A phenylalanine sits on a strand of the target, a lectin from Agaricomycetes, with an arginine two positions away on the same face. The binder set against this site is a 69-residue miniprotein. Every structure and every shift in binding described here comes from computation, not from measurement.

Target sequence: MLRIISPSTLDQWHLVKQLCSTMWKKALGLVWKTRRMSYKIAIRVFQTNPNAFFHIVEHSCFTKCHWSKVDGEMILNMDNSGTSGTLRLLSDTGENFVVVLGVHNYKRWCDIVPDLKNDTGASLNPEYYDGGHRASQREKQRSSFQLDNAKGRKCEIKFIKDDGKDLQANLIIG

Starting binder: MIRKVSAEVEDDIVTIYEGGPDDRRPAARYRREDVDVSDRRVTAYLMDDRFHVFPEDDSVARPLPTRPL

Modelled complex:
């Protein structure tokens, strides 16, 4: 394993979960009378080619969402439409990419940003919003996306449950 | 195409099962050391005729060897 989440990152994760729980409980008391639709995206990450070892090295959230983990599956929990989360994958071969998953205007969307050098999931996530240069990728509301990275490795993200509030996606790293 | 399957670890052997809850049968066996799983919980899937497992400390499922014990 090339990198693991540090103890300070784990402490930040616990703190964020505490703060988010408190904050959104108050928001629920103020806003629950309006149109509000909580969403979950459960993502399973598979690697099919044993010529590299990918690990999830970062997870991030744009706003009002958090990640949890159940039996190897990562779950993005979103308080409403209009947000997204990222997972960043890094291999022992130096291959570095981000998968982005979210809900925009009540429909799921996804993207893959390959061949990262200095960018992270946290730095990329805001680029999908407020006229950012990735906003069109969010607006397309794709249920799947695939590409080949610079080394010819195919990466595919596909929603297998792509409607409603309980969504499911598979990321397949070739 | 991707289907969750049950798996158990006993005496350093990982057994993958197929079938329903009432007629479950062993489908493959592996030495635990050969497939890099913990001795606690193993989450497994069948994808494209090959078993994949999540290591307990990892959220990337990896293919098991094509030849079990």

The phenylalanine is the target's F46, and the arginine is R44. At the start, the binder's I2, Y45, M47 and H52 gather around F46, while its A61 pairs backbone to backbone with the target's V45 and Q47. Each trial changes the working design, which is replaced only when a variant is predicted to bind better.

Trial 1 combines I2→E, H52→Y, F54→Q and D58→S, and is classed as affinity-enhancing in the prediction. On the binder's first strand, E2 keeps the isoleucine's contact with the target's F46 and adds a salt bridge to R44 and a hydrogen bond to N170. The binder's Y52 reaches beyond F46 to the target's T48, and its Q54 hydrogen-bonds to the backbone of G72, which phenylalanine cannot do. In a binder loop, S58 trades a hydrogen bond with the target's H55 for a backbone bond to K69. Better-matched polar groups may explain the gain, though no change is isolated. All four enter the working design.

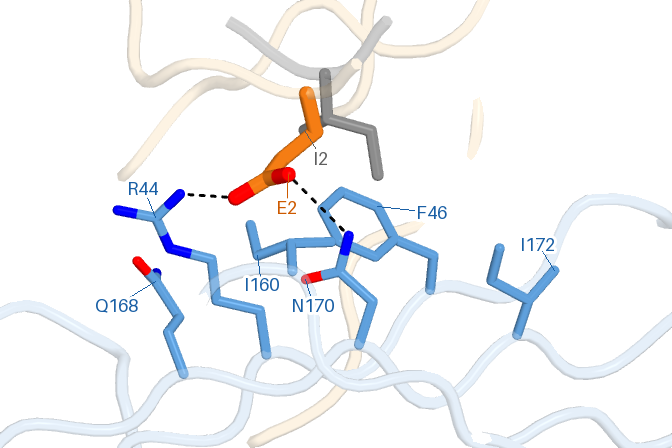
I2→E near the target's R44, F46 and N170, with the old side chain gray, the new one orange and target residues blue. Dashes in these pictures mark polar contacts in a single prediction; only those that persist from model to model count as bonds in the text.

Trial 2 makes Y45→N, Y52→Q, Q54→M and R62→V, and relative to the working design it is predicted to bind far worse. No reliable pose emerges, so only the old contacts can be read. Both tyrosines lay against the target's F46, and the binder's R62 hydrogen-bonded to Q47 and the backbone of P50 and A52. Losing aromatic cover and polar anchoring together is a plausible cause.

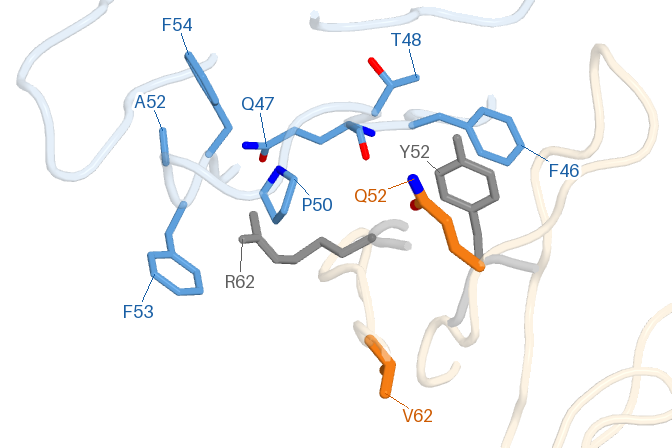
R62→V and Y52→Q, laid onto the earlier pose, near the target's F46, Q47, P50 and A52.

In trial 3, with T43→A and A61→V, predicted affinity holds. The binder's T43 only grazes the target's D71 and G72, so there is little to lose. Its V61 keeps the strand pairing and the contact with the target's F46, suggesting room for a slightly larger side chain.

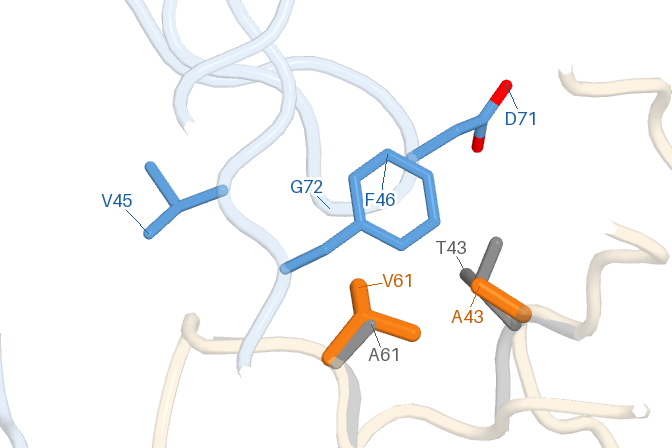
A61→V and T43→A beside the target's V45, F46, D71 and G72.

If the binder takes on M47→R and V60→Y, as in trial 4, its engagement is predicted to be impaired. Its R47 still meets the target's F46 and I172, but brings a charge to a nonpolar patch, which may be costly. Its Y60 extends from the target's V45 to Q47, F53 and F54, yet the wider contact does not rescue the pair.

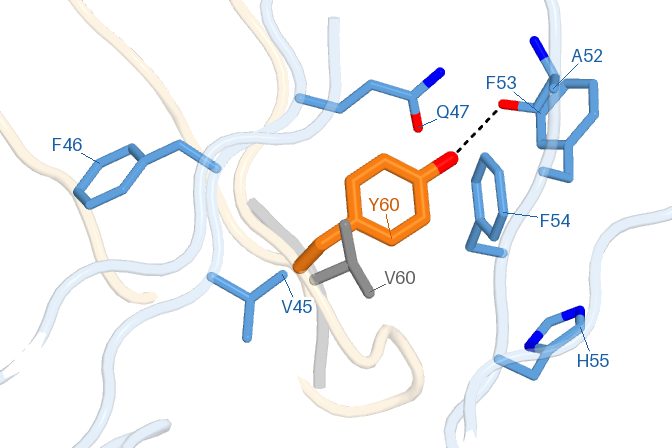
V60→Y among the target's V45, Q47, F53 and F54.

The Y52→H and Q54→K variant of trial 5 is expected to bind far less tightly than the working design. The binder's H52 keeps the target's F46 and bonds to the backbone of Q47, but lets go of T48. Its K54 loses the hydrogen bond to G72 and merely brushes the acidic D71 and E73. Either loss could matter.

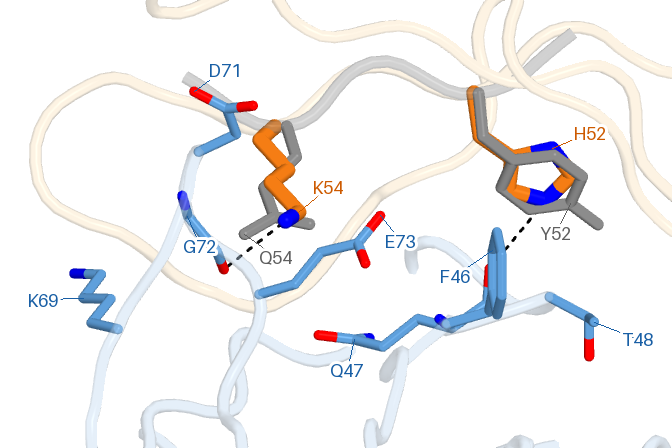
Y52→H and Q54→K near the target's F46, T48, D71, G72 and E73.

Trial 6 brings R50→M and P63→N, which together are predicted to be indistinguishable from the working design. The binder's position 50 gives up its hydrogen bond to the backbone of the target's T48. Its N63 supplies one there and also pairs with the backbone of Q47, helped perhaps by the amide hydrogen that proline lacks. Gains and losses may cancel.

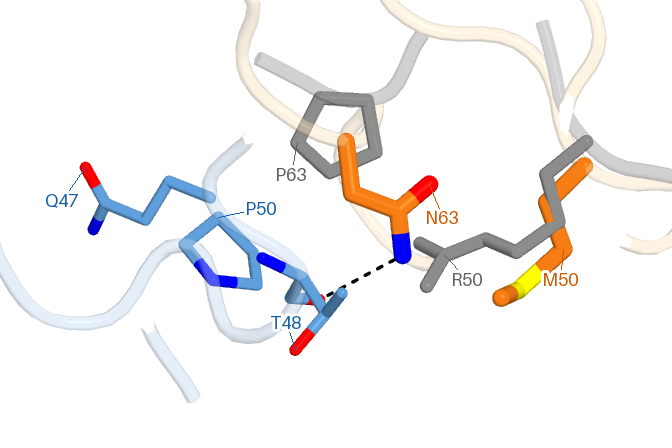
P63→N and R50→M beside the target's Q47, T48 and P50.

Trial 7, with E2→I, Y30→V, S59→E and V60→T, is classed as affinity-neutral in the prediction. The binder loses its salt bridge to the target's R44, while its E59 forms one with K69 and its T60 hydrogen-bonds to Q47. Its position 30 lies away from the interface. The bridge to R44 seems dispensable, at least with these additions.

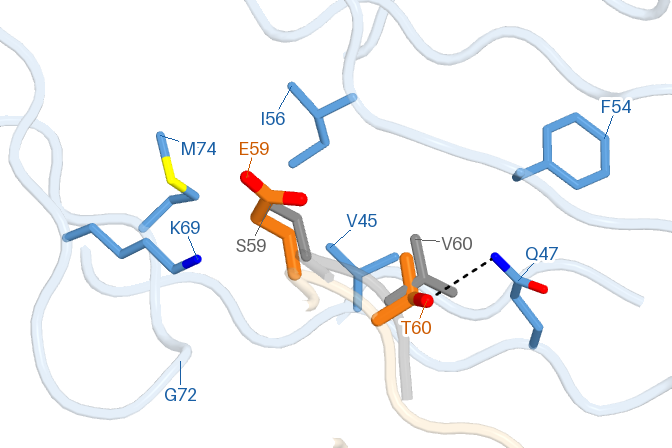
S59→E and V60→T near the target's V45, Q47, I56 and K69.

Trial 8 makes E2→Y and Y52→T, and is predicted to bind far worse than the working design. The variant has no dependable placement on the target. Both binder positions bordered the target's F46, so a bulky ring at one and a short side chain at the other may spoil the fit around it.

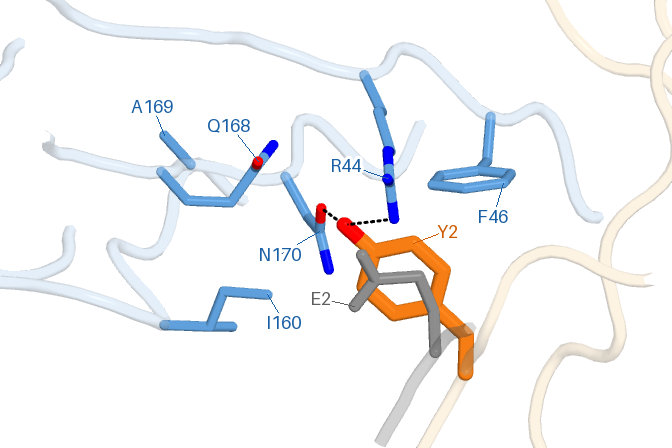
E2→Y near the target's R44, F46, I160 and N170.

As a result of R32→A and Q54→N in trial 9, predicted affinity increases. The binder's loop position 32 has no lasting target contact in either form, and its shorter N54 keeps the hydrogen bond to the backbone of the target's G72. The binder's K4 gains a salt bridge to D71 but also nears the like-charged R44. These contacts do not clearly explain the gain. Both changes are carried forward.

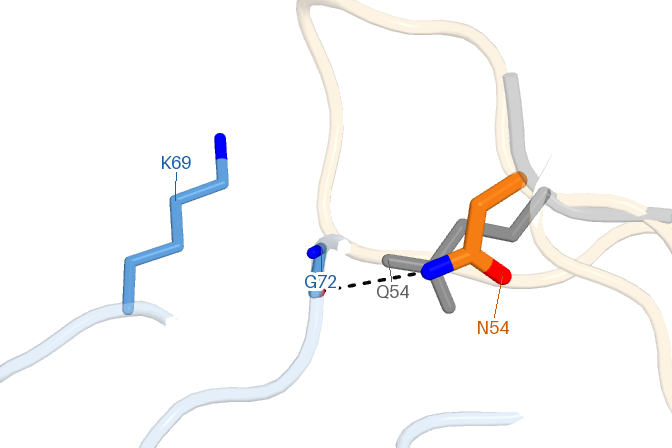
Q54→N beside the target's K69 and G72.

If the binder takes on E2→Q and N54→Q, as in trial 10, its engagement is predicted to be enhanced. Its Q2 replaces the salt bridge to the target's R44 with a hydrogen bond, keeps N170 and F46, and adds I160. A neutral amide may suit this partly nonpolar spot. Its Q54 again rests against G72 while bonding to it. The new working design keeps both changes, so it differs from that of trial 1 only by Q2 and A32.

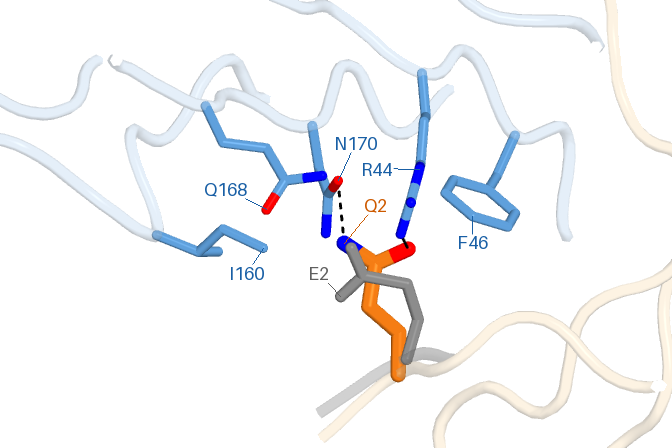
E2→Q among the target's R44, F46, I160 and N170.

The Y45→E and P63→D variant of trial 11 is expected to bind far less tightly than the working design. The binder's E45 forms a salt bridge with the target's R44 and still touches F46, but perhaps cannot replace a ring lying against both. Its D63 trades the target's P50 for T48 and backbone pairing with Q47, and may share the blame.

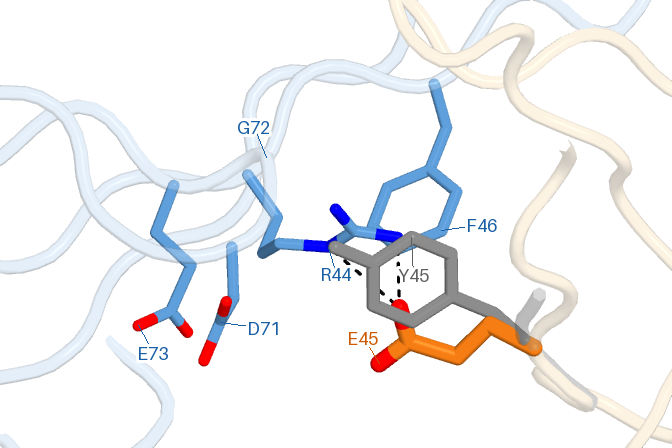
Y45→E near the target's R44, F46 and E73.

Trial 12 brings R50→Y and P63→E, a pair that is modelled as looser than the working design. The binder's R50 had only a glancing contact with the target's T48, and Y50 makes no stable one. Its E63 pairs with the backbone of Q47 but leaves P50. Similar shifts were tolerated in trial 6, so the contacts leave this decline unexplained.

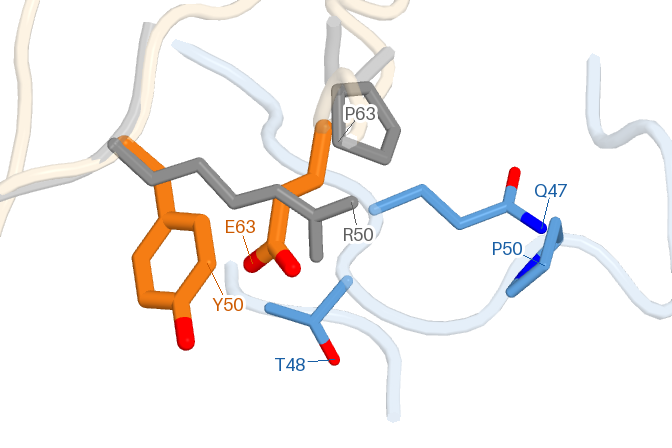
P63→E and R50→Y beside the target's Q47, T48 and P50.

Trial 13, with M47→Q and A61→V, is classed as strongly affinity-reducing in the prediction. The binder's new glutamine loses the target's F46 and I172, the pose shifts, and its Q2 parts from I160 and N170. Its V61 keeps the same contacts and was tolerated in trial 3, so the loss of the nonpolar methionine is the likelier cause.

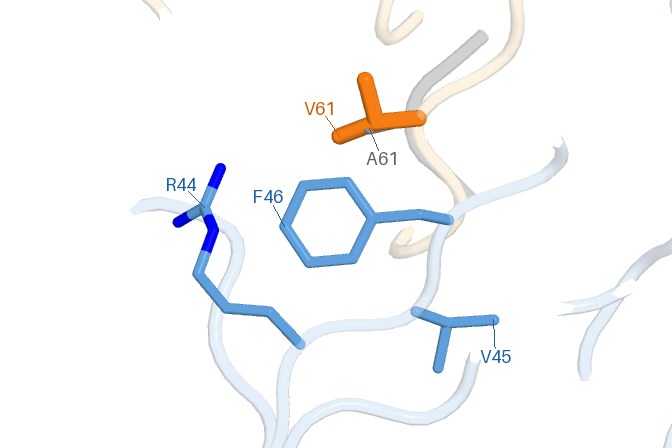
A61→V beside the target's R44, V45 and F46.

Trial 14 makes K4→R, Y52→L, Q54→M and E56→D, and relative to the working design it is predicted to bind worse. The binder's R4 gains salt bridges to the target's D71 and E73, and its position 56 loses only a faint touch on K69. However, its L52 no longer reaches T48, and its M54 loses the hydrogen bond to G72. Those losses may outweigh the new charge pairs.

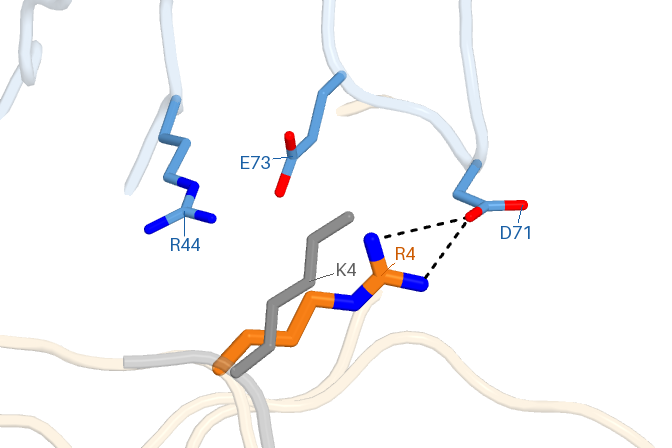
K4→R near the target's R44, D71 and E73.

In trial 15, with K4→Y and P63→M, predicted affinity decreases. The binder's Y4 removes a positive charge near the target's R44 but finds no steady partner, while its M63 trades P50 for Q47 and T48. The binder's Q2 also loses F46, I160 and N170, which may account for the decline.

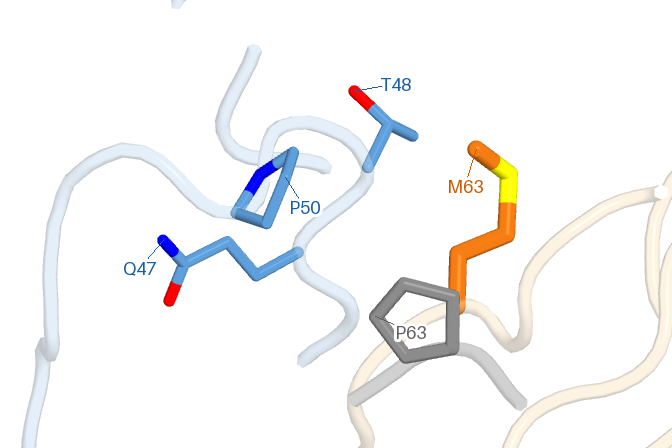
P63→M beside the target's Q47, T48 and P50.

If the binder takes on S59→R and P63→M, as in trial 16, its engagement is predicted to be impaired. Its R59 swaps a hydrogen bond to the backbone of the target's I56 for one to D71, and lies against M74 and the like-charged K69. Repulsion is possible, but M63, again drawn from P50 to Q47 and T48, is common to this trial and the previous one.

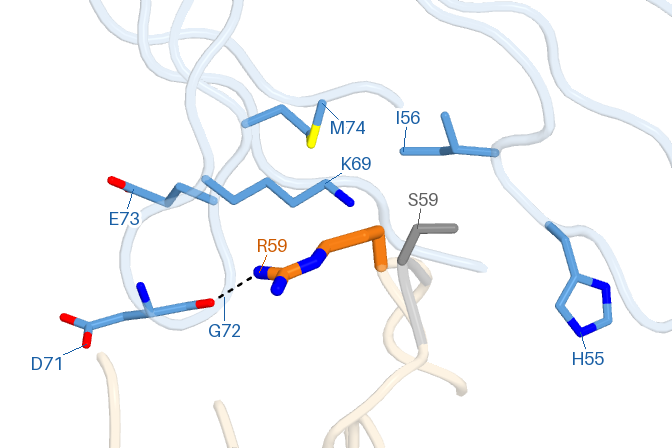
S59→R among the target's I56, K69, D71 and M74.

The S59→G and V60→D variant of trial 17 is expected to bind far less tightly than the working design. It yields no trustworthy pose. These binder loop residues had rested on the target's I56 and V45. Glycine may loosen the loop, and aspartate would put a charge against a nonpolar side chain.

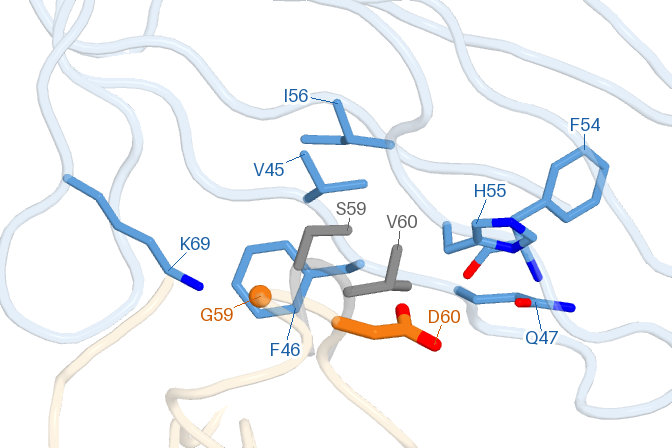
V60→D and S59→G, laid onto the earlier pose, near the target's V45, H55 and I56.

Trial 18 brings Y52→Q, A61→L, R62→L and P63→N, a set that is predicted to be far looser than the working design. The model finds no convincing pose. As in trial 2, the binder loses both its Y52 ring and the hydrogen bonds of its R62 side chain, and leucine may also crowd the target's F46 from position 61.

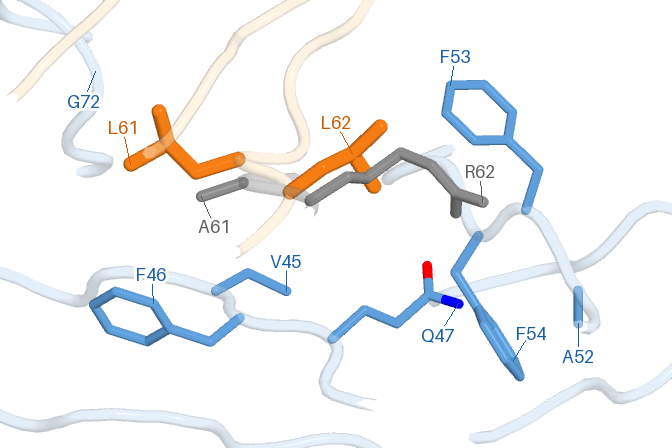
R62→L and A61→L near the target's V45, F46, Q47 and F53.

The best design overall is that of trial 10, carrying I2→Q, R32→A, H52→Y, F54→Q and D58→S. It is predicted to bind far better than the start, with a confidently modelled interface.

Final binder: MQRKVSAEVEDDIVTIYEGGPDDRRPAARYRAEDVDVSDRRVTAYLMDDRFYVQPEDSSVARPLPTRPL

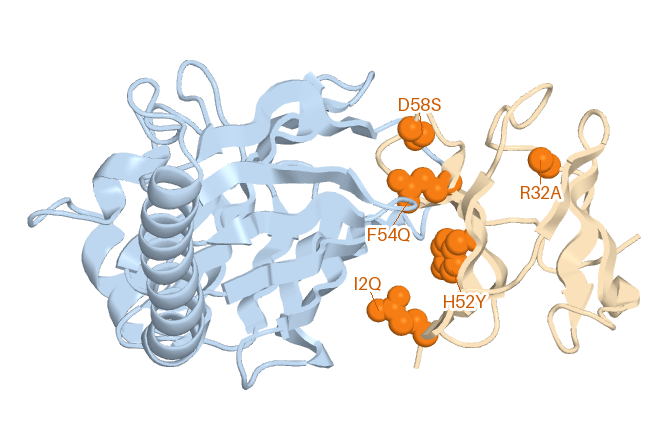
The final complex, with the target pale blue, the binder pale orange and side chains that differ from the start as orange spheres.

The predictions favor a binder that surrounds the target's F46 with aromatic and nonpolar side chains: tyrosines at binder positions 45 and 52, and methionine at 47, which also reaches I172. They favor glutamine at binder position 2, bonding to R44 and N170, and an amide at 54 for the backbone of G72. Along the paired strand, they favor uncharged valine or threonine at binder position 60, alanine or valine at 61, and arginine at 62 to hold the target's loop around P50.

Since the changes came in groups, these preferences are inferences. The predictions argue against trading the binder's Y45, M47 or Y52 for smaller or charged residues, and against giving up its amide at 54. Extra salt bridges, or longer backbone pairing at binder position 63, do not reliably bring a predicted gain.